# Side-chain changes in a minibinder against a bacterial PIN domain protein

The starting design was an 87-residue helical minibinder that lay against a bacterial PIN domain protein, mainly along its own second helix. All structures and binding outcomes here were predicted by computation, and none was measured experimentally.

Target sequence: MTYLLDANVFIQAKNLHYGLDFCPAFWEWLIESNASGKVFSIDKVAEEIATGADELTDWMHNHASDLFLNTDSGTVEKFGQVSTWATSQKYEPTAINTFLNAADFYLVAHALSGGYVLVTHEVSSNSQRKIKIPDACRGLQLQCMTPYEMLRREQARFILR

Starting design: SNKDADKVDFNDAEEVAEFLQELIDVTAEKVKNGEYEDDERVMTLFFQAIYILQDLKEDEDPEEFAKDLKEDGHLEKMKDFFKEITQ

On one side, binder I24, F46 and I50 rested against target Y18 and L20, while binder E40 and M43 met target Y148. Binder Q48, Y51, I52 and H74 gathered around the target loop from H121 to S124. Farther along that loop, binder D68 and D72 hydrogen-bonded to serines, and D55, D59 and D68 paired with a basic patch formed by target R129, K130 and K132.

## 1. I52→E + D59→A

Binder I52 sat against target V123, and D59 formed salt bridges with target R129 and K130. With both changed, the design ranked lower than the start, which remained the current lead. No reliable pose emerged. Putting a charge beside a valine and removing an acid from the basic patch could each have hurt.

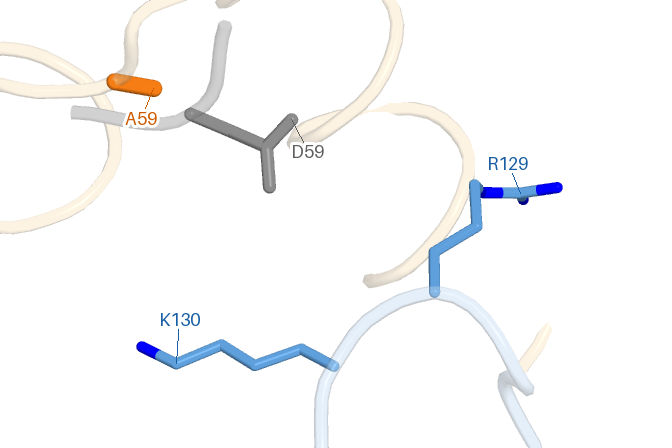
D59→A near target R129 and K130, with the old side chain in gray, the new one in orange and target residues in blue. Here and below, any dashes link polar atoms that lie close in one sampled model; the description keeps to bonds found in a majority of the models.

## 2. K32→Y + E40→F

K32, in binder helix 1, only grazed target G19, while E40, in helix 2, lay against target Y148 and made a salt bridge with R152. Computed binding went down. The binder could not be placed with confidence. Phenylalanine cannot replace an acid's charge pairing, a plausible cost, though the new tyrosine may also have contributed.

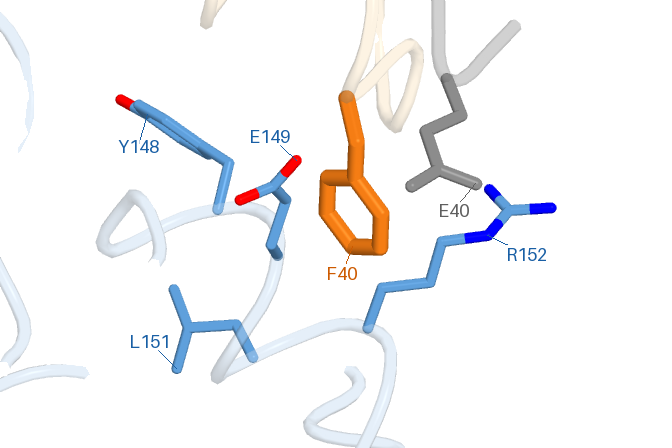
E40→F with target Y148, E149, L151 and R152.

## 3. E40→T + D55→Y

Both acids belonged to binder helix 2, where E40 paired with target R152 and D55 with target K132. This design was predicted to bind far more weakly than the current lead. Its pose was uncertain, perhaps because neutral replacements removed electrostatic anchors from both ends of the helix at once.

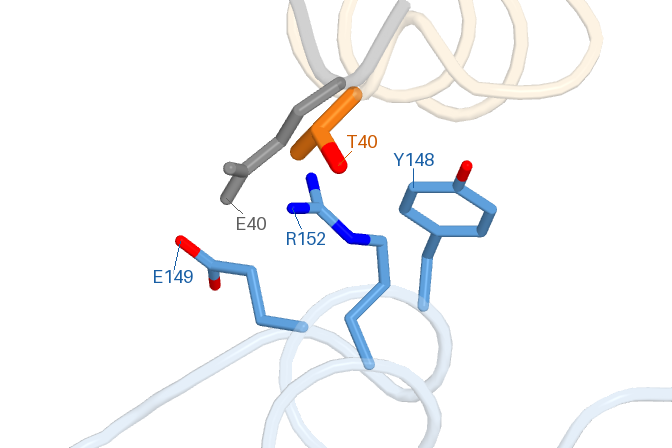
E40→T, overlaid on the earlier design's pose, with target Y148, E149 and R152.

## 4. T44→N

Binder T44, in helix 2, made only glancing contact with target Y148. Computed binding stayed about level, and the change was not kept. The asparagine brushed target T146, Y148 and E149 without settling against any of them. Exchanging one small polar group for another apparently mattered little at such a loose contact.

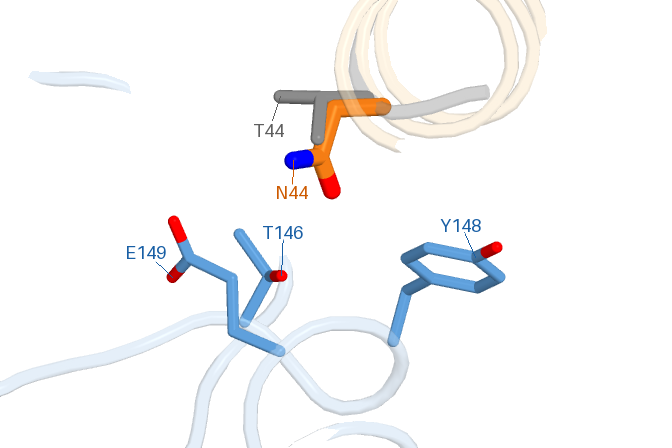
T44→N beside target T146, Y148 and E149.

## 5. I24→Y + D59→E

I24, in binder helix 1, leaned on target Y18, and the loop residue D59 paired with target R129 and K130. The design ranked lower. The new tyrosine merely skimmed target G19 and L20, and E59 found no lasting partner, although binder D38 gained a salt bridge to target R152. Keeping the charge at 59 did not keep its pairing, which suggested that side-chain length mattered, but the lost packing at 24 could equally explain the decline.

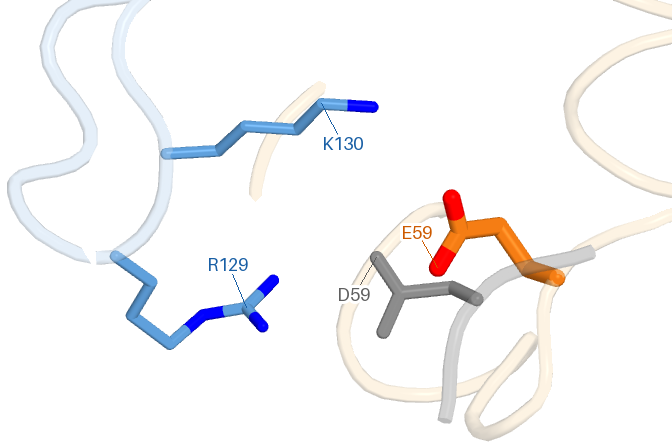
D59→E with target R129 and K130.

## 6. H74→T

Binder H74, in helix 4, rested on target V123 and hydrogen-bonded to the backbone of S124. Computed binding fell sharply with this change alone. No dependable pose remained to inspect. A short, branched threonine probably could neither cover the valine nor reach the backbone as the histidine ring had.

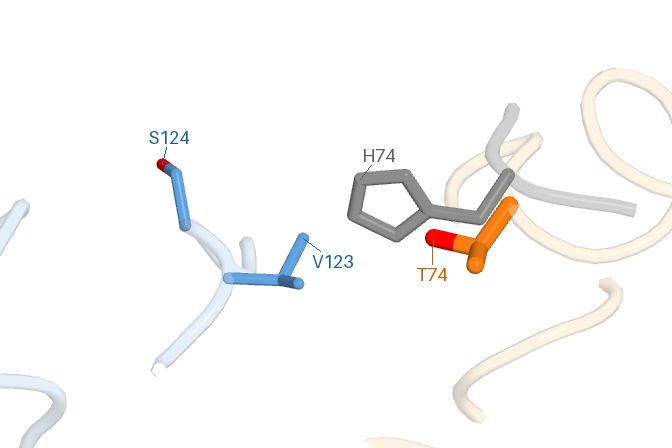
H74→T next to target V123 and S124.

## 7. M43→V + I50→Y

In binder helix 2, M43 contacted target Y148 and I50 contacted target Y18. The prediction was for weaker binding, so the start stayed the current lead. Both new residues kept those partners, and Y50 also reached target L16. Elsewhere the binder gained packing on target L16 and L20, and its E40 replaced D38 as the partner of target R157. However, binder D59 lost its salt bridge to target K130, and D72 its hydrogen bond to target S125. Extra packing on one side may have cost polar fit on the other.

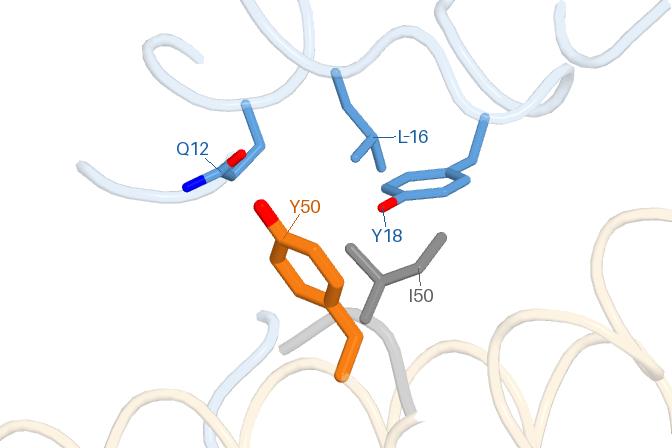
I50→Y among target Q12, L16 and Y18.

## 8. Q54→D + E64→L

Binder Q54, in helix 2, lightly touched target Q12, and E64, in helix 3, lay against target R129 without a salt bridge. This design ranked higher and became the current lead, carrying both changes forward. Each new residue kept the same contact. Binder Y51 gained a hydrogen bond to target K132, and D38 a backbone hydrogen bond with target R152. Leucine may have suited the nonpolar stem of R129, but neither change was tested alone.

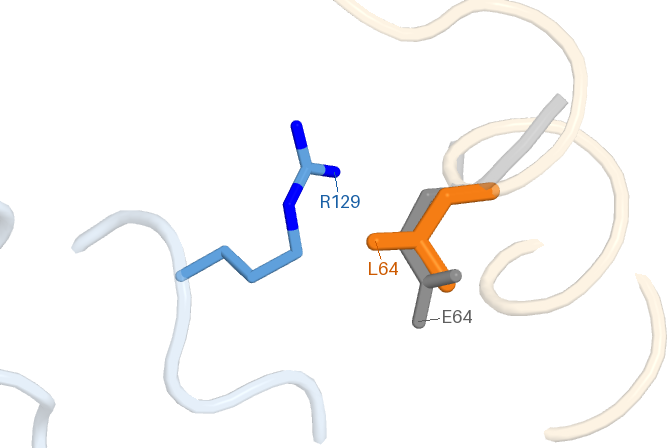
E64→L beside target R129.

## 9. F47→A + L64→H

In the current lead, F47 of binder helix 2 nestled among target L16, F22, H121 and Y148, while L64 lay on target R129. Computed binding dropped. Alanine retained only target H121 and Y148, H64 still met target R129, and binder D72 added a hydrogen bond to target N126. Removing the ring probably left a hydrophobic hollow underfilled, though the more polar residue at 64 may have shared the cost.

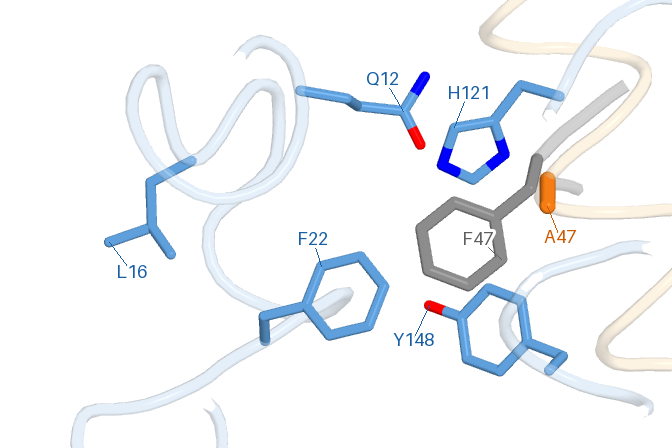
F47→A amid target Q12, L16, F22, H121 and Y148.

## 10. K32→V + D39→W

Neither binder K32, in helix 1, nor D39, in the following loop, had a persistent target contact in the current lead. The design ranked far lower. It had no well-defined pose, and the contacts did not explain the loss. One possibility was that these residues helped maintain the binder's own shape.

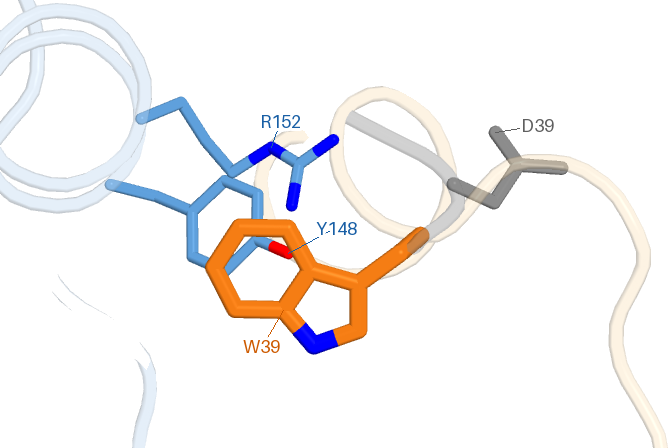
D39→W, superimposed on the earlier design's pose, with target Y148 and R152.

## 11. I52→L

Binder I52, in helix 2, still sat against target V123. The design was predicted to bind more tightly, and L52 joined D54 and L64 in the current lead. Leucine touched the same valine, so no new partner accounted for the gain. Moving the side-chain branch outward may have improved the fit, and leucine generally suits a helix better than isoleucine does.

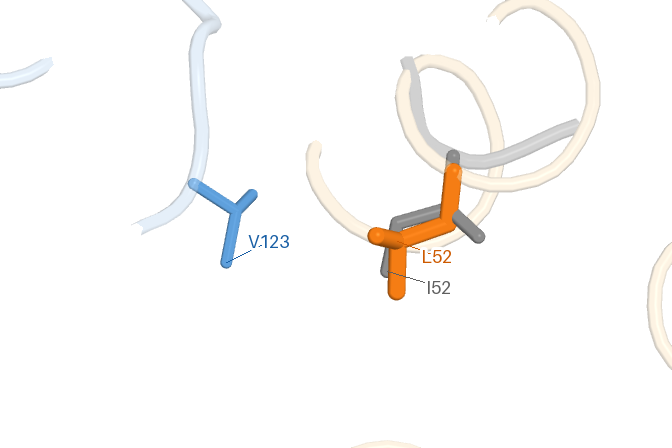
I52→L against target V123.

## 12. Y51→D + H74→K

Binder Y51 lay across target H121, E122 and V123 and hydrogen-bonded to K132, while binder H74 held target V123 and the S124 backbone. Computed binding went down steeply. The pose shifted, and although D51 made a salt bridge to target K132 and K74 kept the backbone bond, they lost packing on target H121 and V123, respectively. Binder E58 gained a salt bridge to target K130, but I24, D38 and F46 parted from target Y18, R152 and L20. New charge pairs seemed a poor substitute for the rings.

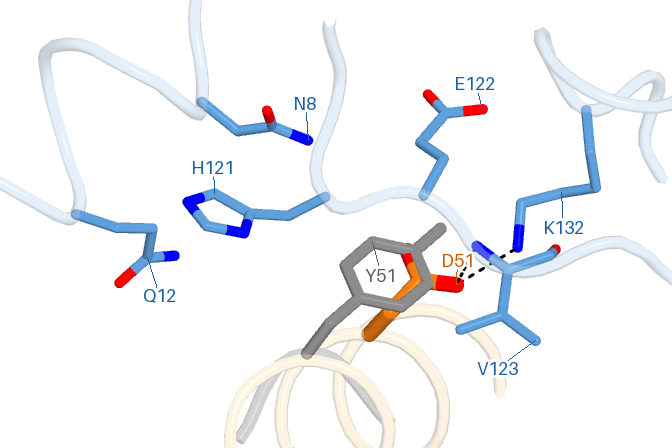
Y51→D with target N8, Q12, H121, E122, V123 and K132.

## 13. E37→I + M78→Y

The binder loop residue E37 made a backbone hydrogen bond with target Y148, whereas M78, in helix 4, had no regular target partner. Computed binding went up, and both changes passed into the current lead. I37 settled against target L160, and Y78 stayed off the interface. Binder E40 took over from D38 in pairing with target R152, and I50 gained contact with target Q12. The nonpolar match at 37 was a likely contributor, though an indirect effect of Y78 could not be excluded.

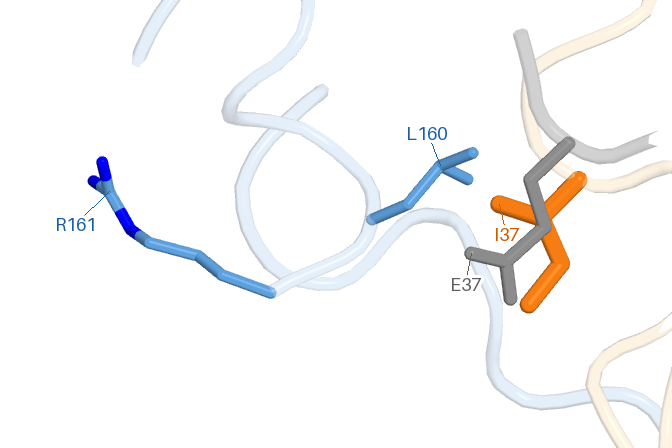
E37→I near target L160 and R161.

## 14. F46→Y

Binder F46, in helix 2, pressed against target L20. Adding a hydroxyl to its ring gave a design that ranked lower. The tyrosine only grazed target L16, and binder I24 and I50 both lost target Y18. The polar tip probably fitted this hydrophobic patch poorly and disturbed its neighbours.

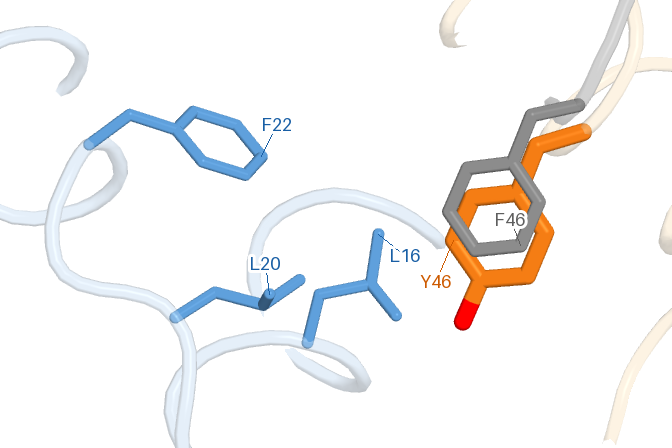
F46→Y with target L16, L20 and F22.

## 15. D39→M

D39, in the binder loop before helix 2, had no consistent contact with the target. Predicted binding was far weaker than for the current lead. The binder adopted a different pose, with M39 against target F79, outside the original site. As with tryptophan in design 10, a hydrophobic residue here may have altered the loop or encouraged competing placements. Aspartate often stabilizes the start of a helix, a role that needs no target contact.

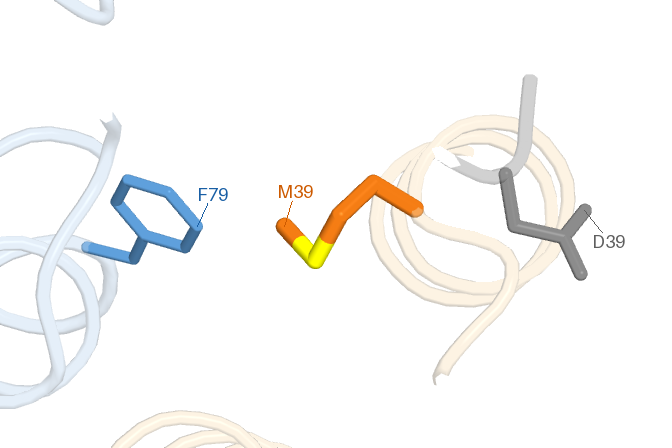
D39→M near target F79, with the old binder overlaid on the new pose.

## 16. F46→Y + D59→Q

Binder F46 lay on target L20, and D59 bridged target R129 and K130. The design ranked far below the current lead. Y46 now touched and hydrogen-bonded to target H17, while Q59 had no stable partner. Binder I24 and I50 lost target Y18, and F47 lost target F22, although I50 and Y51 picked up target L16 and N8. The fall exceeded that from F46→Y alone, suggesting an added cost from losing the salt bridges at 59.

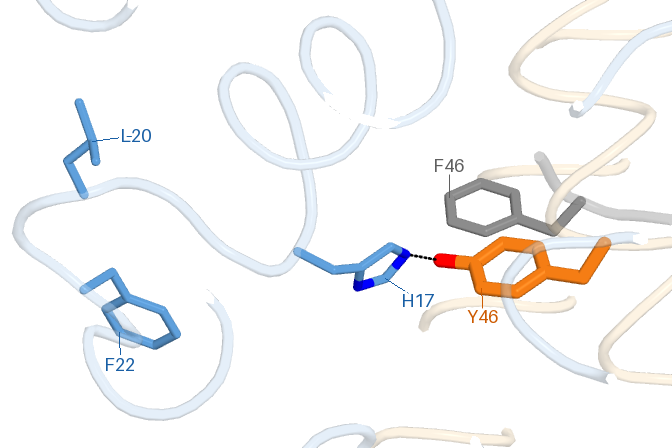
F46→Y with target H17, L20 and F22.

## The final design and what the predictions favored

Design 13 was the best overall, carrying E37→I + I52→L + Q54→D + E64→L + M78→Y. It ranked far higher than the start, and its interface was predicted with confidence.

Final design: SNKDADKVDFNDAEEVAEFLQELIDVTAEKVKNGEYIDDERVMTLFFQAIYLLDDLKEDEDPELFAKDLKEDGHLEKYKDFFKEITQ

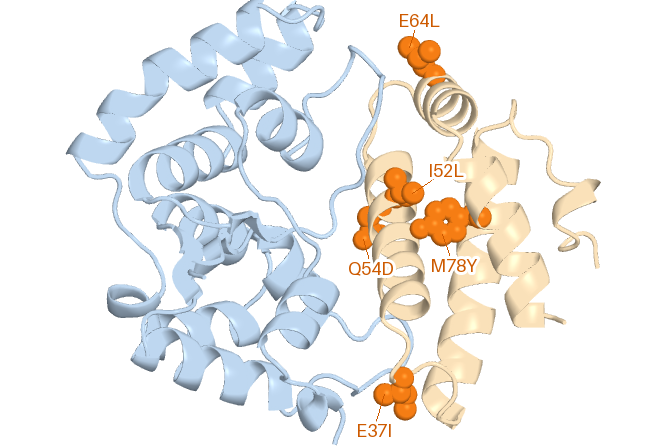
The whole final complex, with the target in pale blue, the binder in pale orange and side chains that differ from the start as orange spheres.

The predictions favored a hydrophobic binder face, with I24, F46 and I50 over target Y18 and L20, and F47 among target F22, H121 and Y148. Around target H121 to S124, they favored tyrosine at binder position 51, leucine at 52 and histidine at 74, the last two supported by single changes. Nonpolar I37 and L64 appeared to suit target L160 and R129, though each arrived with a second change.

Acids flanked that face, with binder E40 at target R152, and D55, D59 and D68 at the basic patch. Every design that altered 40, 55 or 59 ranked lower, always with another change present. Binder D68 and D72 supplied hydrogen bonds to the target loop but were never varied.

For tighter predicted binding, the changes to avoid were a hydroxyl on F46, removal of the rings at 47, 51 or 74, loss of the paired acids, and a hydrophobic replacement for D39, which mattered even without a lasting target contact.